Substitutions in a minibinder against Ferrimonas Skp

The target was the periplasmic chaperone for outer membrane proteins Skp, from Ferrimonas.

Target sequence: MKKLMTVALMMAVMAPSAWAEKIGVLDMRAIMAQLPQAEAMMQGLQNEFSERVAAVRKIETELKTLAEKQQKDALIMTNEQKTELSRQLESLNADYQLKGKALQEDMKKRQNEEQQKLLMKVQTAINSVAEAEKFDIILQRGAAVYVNDAADISAKVVEAVGKGN

Starting binder sequence: LIELFFEQSDLQDFLDEASETGDEEEFEEAYRYFLERREDIERRLEEAAREGDGADAFQVELIRTLLNIQRIMIEIAYARFQA

Modelled complex:
Amino acid sequence: MKKLMTVALMMAVMAPSAWAEKIGVLDMRAIMAQLPQAEAMMQGLQNEFSERVAAVRKIETELKTLAEKQQKDALIMTNEQKTELSRQLESLNADYQLKGKALQEDMKKRQNEEQQKLLMKVQTAINSVAEAEKFDIILQRGAAVYVNDAADISAKVVEAVGKGN
Amino acid sequence: LIELFFEQSDLQDFLDEASETGDEEEFEEAYRYFLERREDIERRLEEAAREGDGADAFQVELIRTLLNIQRIMIEIAYARFQA
Repeated sequence: MKKLMTVALMMAVMAPSAWAEKIGVLDMRAIMAQLPQAEAMMQGLQNEFSERVAAVRKIETELKTLAEKQQKDALIMTNEQKTELSRQLESLNADYQLKGKALQEDMKKRQNEEQQKLLMKVQTAINSVAEAEKFDIILQRGAAVYVNDAADISAKVVEAVGKGN
Repeated sequence: LIELFFEQSDLQDFLDEASETGDEEEFEEAYRYFLERREDIERRLEEAAREGDGADAFQVELIRTLLNIQRIMIEIAYARFQA
């Protein structure tokens, strides 16, 4: 009985590698920022919204011009002229806020839709790298206080996404 | 430049979340954080545009426009606390 328990204990100690977990980390934002697909996404969004961006910038320029006129011409304007300019500034600012908010909301929605597509490709690449290199767990780098550089798979994931297009 | 685009997007998410607080002191802290982050992004954006190291003028203008809209939105949100 004692010899059987001793052998069982030694067998449990001598199988550490079968129980070891291989943990990797990655930086998702750094991966996303390095992908040519992320640049293409930004260019596509810029093209999609280019006219609306130009329209909002035109309103910004008009606001700046009228505000400068209000400040520069204050001493020579009648009370009626001051009131009219103030009313114009209020109206234009309301238009800027309405159009600017709509642009921001629509851009964010479109960016989220396109980012989700790219994240699916990145997840596939993560799974592929993790399987090939036998990682049990991959963590976001921010979850770790210390990481050995060899455990960071970010560069391998970037390369793997490039191969999968 | 793509990093600045992502940072601008993160700042928008921060602004959206901060605008839901009813605590003025909490919002004022968020407002100061926003101004600091916006200034940093704007500075780096101007550096990228000036150096011409692959920066796309249209992409610079997109990011700048979004940052300007964000500033106006947080000012509106702040003014409602002061009423």

All structures and binding outcomes were predicted from models of the target–binder complex, and none was measured.

Step 1 made F6→L and L66→I in the starting binder, the initial reference. F6, in helix 1, lay against target R29, M32, A33, A38 and M41, and L66, in helix 3, against target M107. Compared with the reference, the pair produced much looser predicted binding and was dropped. The variant could not be placed reliably. Leucine may have underfilled the ring's site, or β-branched isoleucine may have fitted poorly at 66.

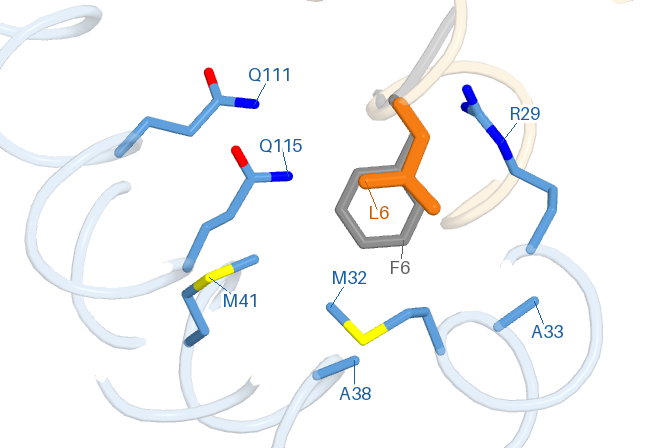
F6→L near target R29, M32, A33, A38 and M41, with the old side chain gray, the new one orange and target residues blue. In every panel, a dashed line is a polar contact in that particular model; the text counts only contacts that most of the models share.

Step 2 made Q12→M and D13→P in helix 1, where Q12 hydrogen-bonded to target Q104 and D13 formed a salt bridge with target K108. Incorporating them was predicted to reduce affinity sharply, and they were discarded. The binding mode became uncertain. Neither replacement could supply the original polar interaction, and proline probably disturbed the helix.

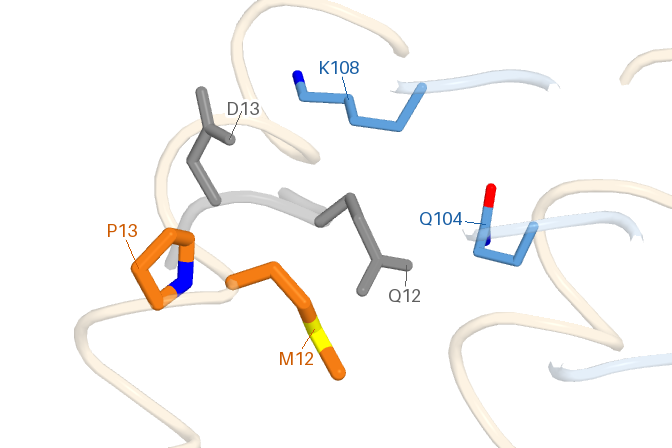
Q12→M and D13→P, laid onto the earlier design's pose, near target Q104 and K108.

Step 3 made L66→R and Q70→R in helix 3. L66 contacted target M107, while Q70 only grazed target Q104. With these introduced, the model showed far looser binding, and the reference stood. No dependable complex emerged. A charge beside the methionine, with target K108 nearby, was plausibly unfavorable.

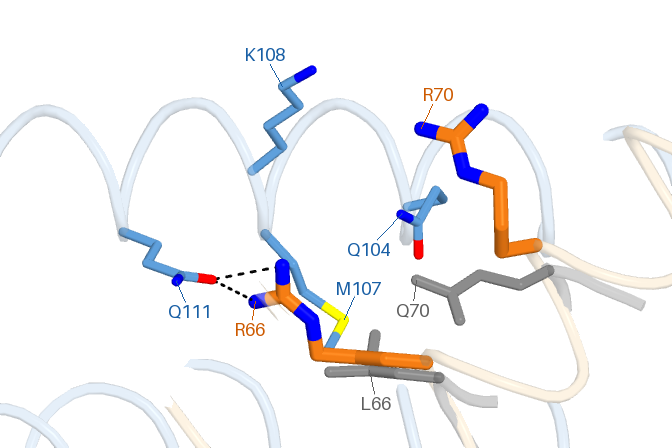
L66→R and Q70→R near target Q104, M107, K108 and Q111.

Step 4 made Q8→R in helix 1 and L62→F in helix 3. Q8 brushed target Q104, and L62 rested on target Q46 and M107. Given these substitutions, the model expected improved binding, and the variant became the reference. R8 hydrogen-bonded to Q104, while F62 kept the leucine's partners and reached target V53. The ring probably filled this largely nonpolar site better, although binder I63, L66 and I72 lost contacts and neither substitution was tested alone.

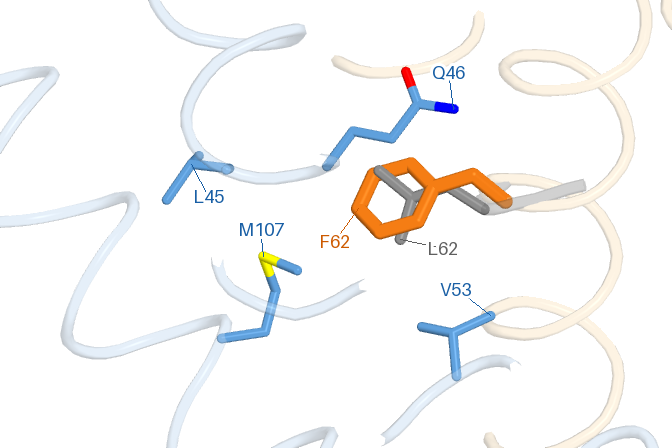
L62→F among target L45, Q46, V53 and M107.

Step 5 made F5→V, R8→A and T65→Y. F5, in helix 1, touched target M42, L45 and Q111, R8 bonded to target Q104, and T65, in helix 3, met target V53 and R57. When these were modeled, the complex was strongly destabilized, so none was kept. Its arrangement was unresolved. Valine may have left a hollow at 5, or tyrosine may have crowded the target helix.

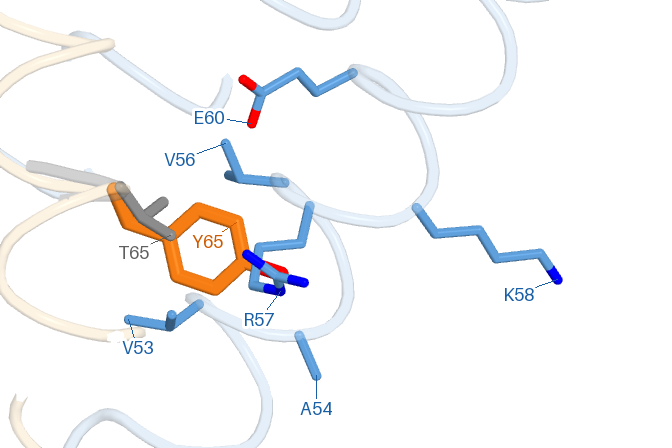
T65→Y, laid onto the earlier design's pose, near target V53, V56, R57 and E60.

Step 6 made L1→K and I2→V at the binder's N-terminus. L1 skimmed target M42, and I2 sat against target A33, A38 and M42. Relative to the reference, the pair gave about equivalent predicted binding and was not adopted. K1 remained peripheral, and V2 traded A33 for target E39 while keeping its other partners. A smaller branched hydrophobic residue apparently sufficed.

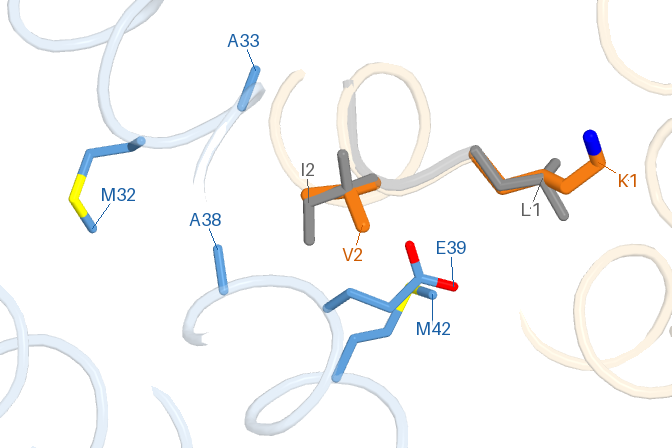
L1→K and I2→V near target A33, A38, E39 and M42.

Step 7 made D16→E in helix 1 and N68→Y in helix 3. D16 formed a salt bridge with target K108, and N68 a hydrogen bond with target E60. Incorporating both lowered the predicted affinity, and the reference was retained. E16 preserved the bridge, whereas Y68 leaned on E60 and target Y96 without the hydrogen bond. Binder Q12 also lost its bond to target Q104. These polar losses may have outweighed the added packing.

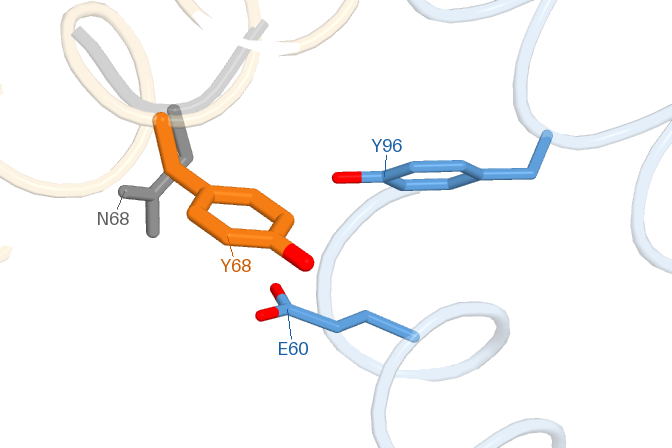
N68→Y beside target E60 and Y96.

Step 8 made F5→V, F62→Y and R64→L. F5 contacted target M42, L45 and Q111, and F62 target Q46, V53 and M107. R64, in helix 3, paired with target E60 while lying near the like-charged target R57. Introducing the set gave far looser modeled binding, and it was rejected. No trustworthy pose was obtained. F5→V, shared with step 5, was a suspect, but burying a hydroxyl at 62 or losing the salt bridge could also have contributed.

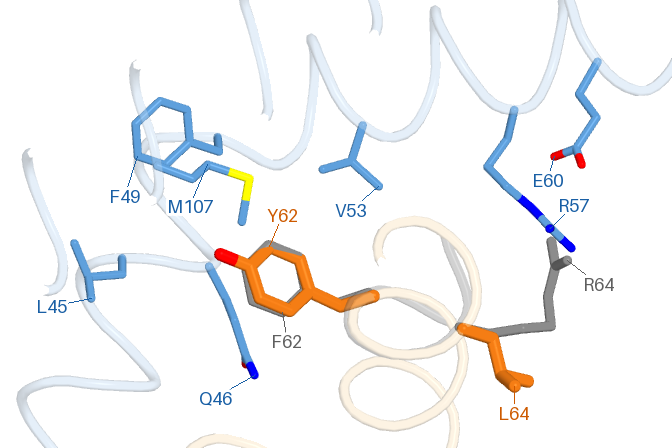
F62→Y and R64→L near target Q46, V53, R57, E60 and M107.

Step 9 made L1→D, I2→G and F58→W. L1 had marginal contact with target M42, I2 covered target A33, A38 and M42, and F58, in helix 3, rested on target Q46. Given this combination, the model expected greatly diminished binding, leaving the reference in place. The binder's position was uncertain. Unlike the valine of step 6, glycine offered no hydrophobic side chain and probably loosened the helix, though the other substitutions could not be excluded.

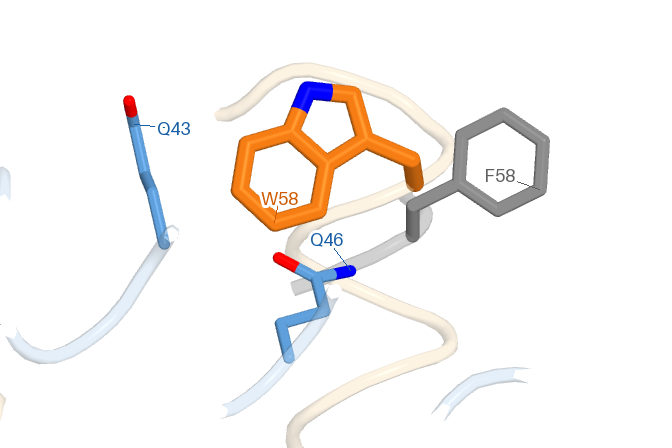
F58→W, laid onto the earlier design's pose, near target Q43 and Q46.

Step 10 made R8→K and F58→L, replacing a hydrogen bond to target Q104 and a ring contact with target Q46, respectively. When the pair was modeled, the complex was essentially unaffected, and neither was carried forward. K8 only brushed target Q111, while L58 made a backbone hydrogen bond with Q46 and binder L66 gained one with Q104. Both original interactions therefore seemed replaceable.

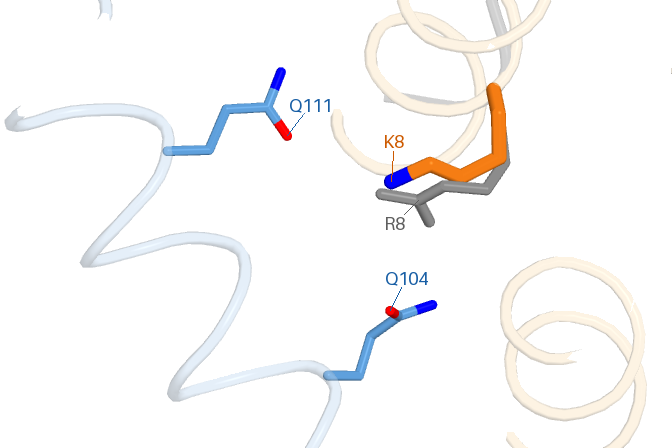
R8→K near target Q104 and Q111.

Step 11 made S9→M in helix 1 and T65→L and M73→L in helix 3. S9 hydrogen-bonded to target Q111, T65 touched target V53 and R57, and M73 touched target Q97 and K101. Against the reference, these produced looser predicted binding and were set aside. M9 met Q111 without the hydrogen bond, L65 added target V56, and L73 exchanged Q97 for target Q104. Losing the serine's bond may have mattered, but several neighboring contacts also shifted.

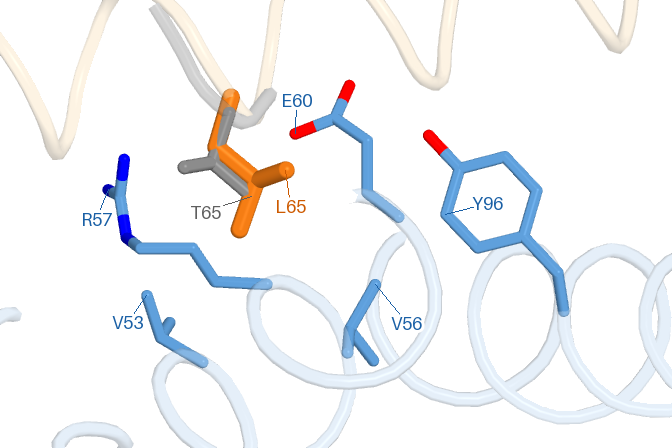
T65→L near target V53, V56 and R57.

Step 12 made L1→F and E61→D. L1 grazed target M42, and E61, in helix 3, lay along target R57 and formed a salt bridge with it. Incorporating them was predicted to reduce affinity greatly, so the reference remained. F1 and D61 reproduced the old contacts, while binder Q59 lost M42 and binder L66 regained target M107. These small differences did not explain the result.

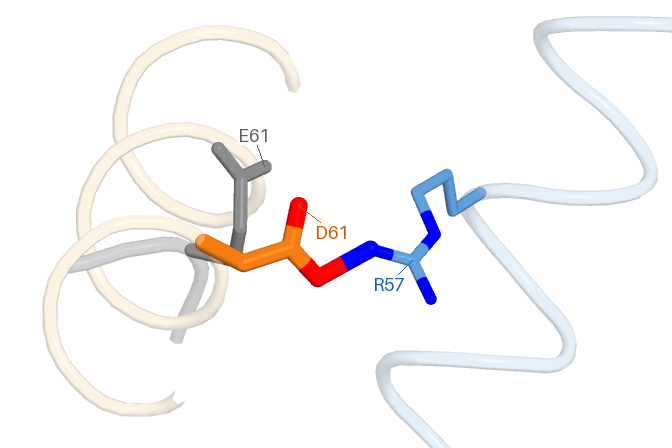
E61→D beside target R57.

Step 13 made D16→E and I76→K. D16 paired with target K108, and I76, late in helix 3, touched target Q97. With both introduced, predicted binding held roughly steady, and the reference was unchanged. E16 kept the salt bridge and K76 hydrogen-bonded to Q97, a polar partner that apparently accepted either kind of side chain. Binder Q12 again lost its bond to target Q104, which pointed to N68→Y as the likelier liability in step 7.

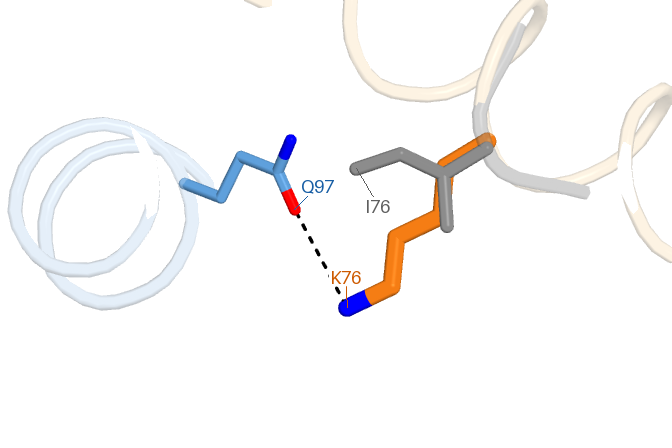
I76→K beside target Q97.

Step 14 combined D16→E, at the salt bridge to target K108, with I69→A in helix 3, where I69 contacted target V56 and G100. Given these, the model expected largely unaltered binding, and they were not retained. The bridge persisted, and A69 touched only G100. Binder T65 picked up V56 and binder L66 reached target L103, possibly compensating for the smaller side chain.

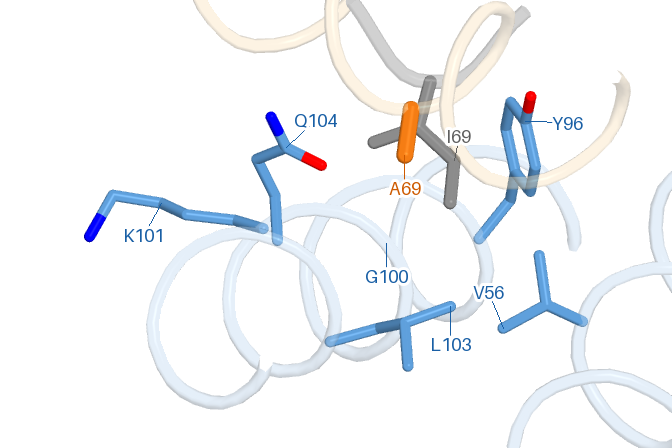
I69→A near target V56, G100 and L103.

Step 15 made S19→E in helix 1 and E61→W in helix 3. S19 had no consistent target partner, and E61 formed the salt bridge with target R57. When these were modeled, the complex was stabilized, and the variant became the reference. E19 made no lasting contact, while W61 settled against target V53 and A54. Binder F5, F58 and F62 gained target M107, S50 and F49, respectively, although R8 lost its bond to target Q104. The indole covering small nonpolar residues probably contributed more than the bridge had.

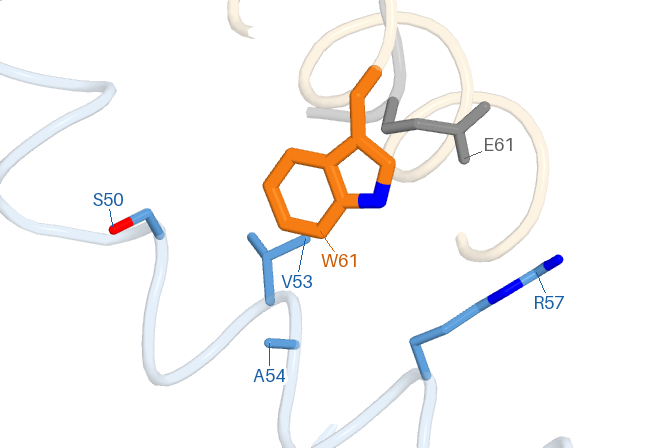
E61→W near target S50, V53, A54 and R57.

Step 16 made G22→E, F58→A and N68→R. G22 lay in a loop without steady target contact, F58 touched target Q46 and S50, and N68 hydrogen-bonded to target E60. Compared with the reference, the set produced tighter predicted binding and replaced it. E22 stayed unengaged and A58 scarcely reached Q46. R68 lay against target R57 and formed a salt bridge with E60, despite the positive charges of R57 and target K64 nearby. Binder E19 now paired with target K101, and F62 reached target L45. The new charge pairs were a plausible cause, though no substitution was isolated.

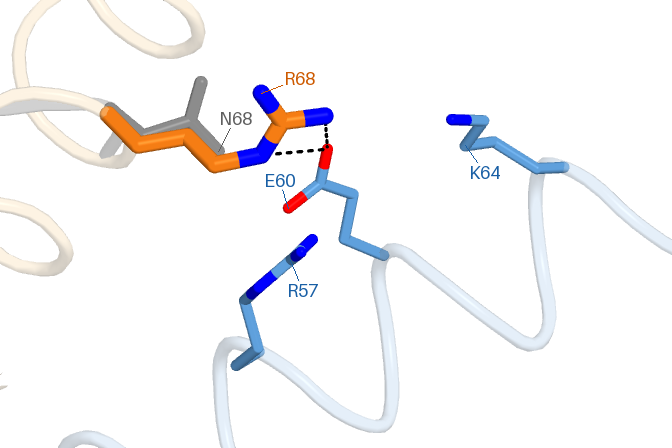
N68→R among target R57, E60 and K64.

Step 17 made A55→K, I69→A and I72→A. Along helix 3, A55 had no regular partner, I69 touched target V56, and I72 touched target E60 and Y96. Incorporating the set was predicted to cut affinity severely, and it was discarded. K55 found no partner, A69 met target G100, and A72 merely grazed target Q97. Binder F5, E19 and F62 also lost contacts. Shortening side chains on adjacent turns probably left this end of the interface underpacked.

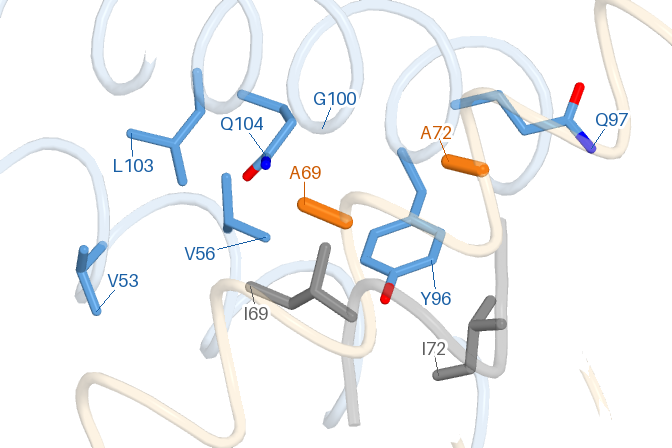
I69→A and I72→A near target V56, Y96, Q97 and G100.

Step 18 made only A55→K and I69→A, again replacing an unengaged alanine and the isoleucine against target V56. With these introduced, the model showed looser binding, and the reference was kept. K55 remained free and A69 met target G100, while binder F5 lost target L45 and M107 and binder D13 lost its salt bridge. The decline was milder than in step 17, implicating I72→A there. Because I69→A had been tolerated in step 14, the cost here may have come from K55 or from the changed reference.

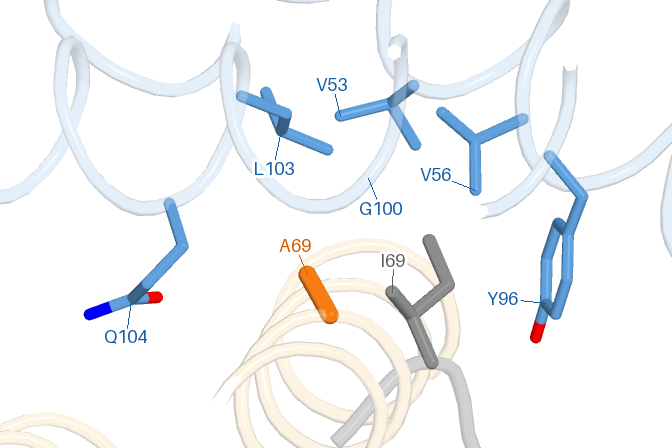
I69→A near target V53, V56, G100 and L103.

The best design was that of step 16, carrying Q8→R, S19→E, G22→E, F58→A, E61→W, L62→F and N68→R. Its interface was modeled with confidence, and its predicted binding was far better than that of the starting binder.

Final binder sequence: LIELFFERSDLQDFLDEAEETEDEEEFEEAYRYFLERREDIERRLEEAAREGDGADAAQVWFIRTLLRIQRIMIEIAYARFQA

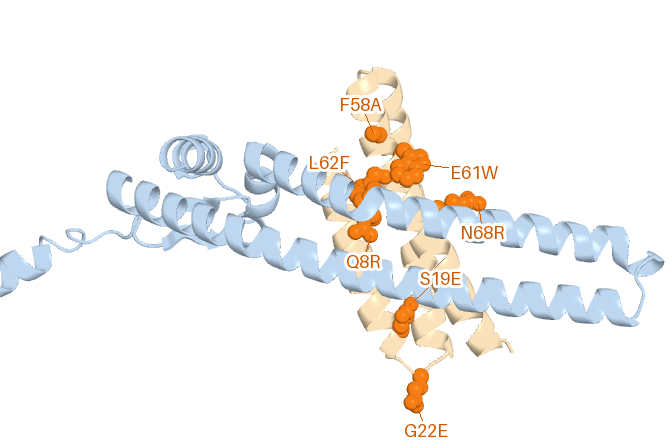
The whole final complex, with the target pale blue, the binder pale orange and side chains that differ from the start shown as orange spheres.

Overall, the predictions favored a hydrophobic core on binder helices 1 and 3. This comprised a branched nonpolar residue at 2 and phenylalanines at 5 and 6 against the target's M32–L45 stretch, W61 over target V53 and A54, F62 among target L45, F49, V53 and M107, and L66 against M107. Isoleucine at 72, beside target Y96, had the most direct support, while the need for bulk at 69 was less certain.

Around this core, the favored design matched target charges, with binder D10, D13, D16 and E19 facing target R29, K108 and K101, and binder R68 facing target E60. Binder S9 and Q12 supplied hydrogen bonds to target glutamines. Binder positions 8, 16 and 76 accepted some variation, and 58 needed no ring. Although most evidence came from combined substitutions, the predictions argued against shrinking F5, F6 or I72, placing glycine at 2 or proline at 13, putting charge at 66, enlarging T65, and using tyrosine at 62 or 68.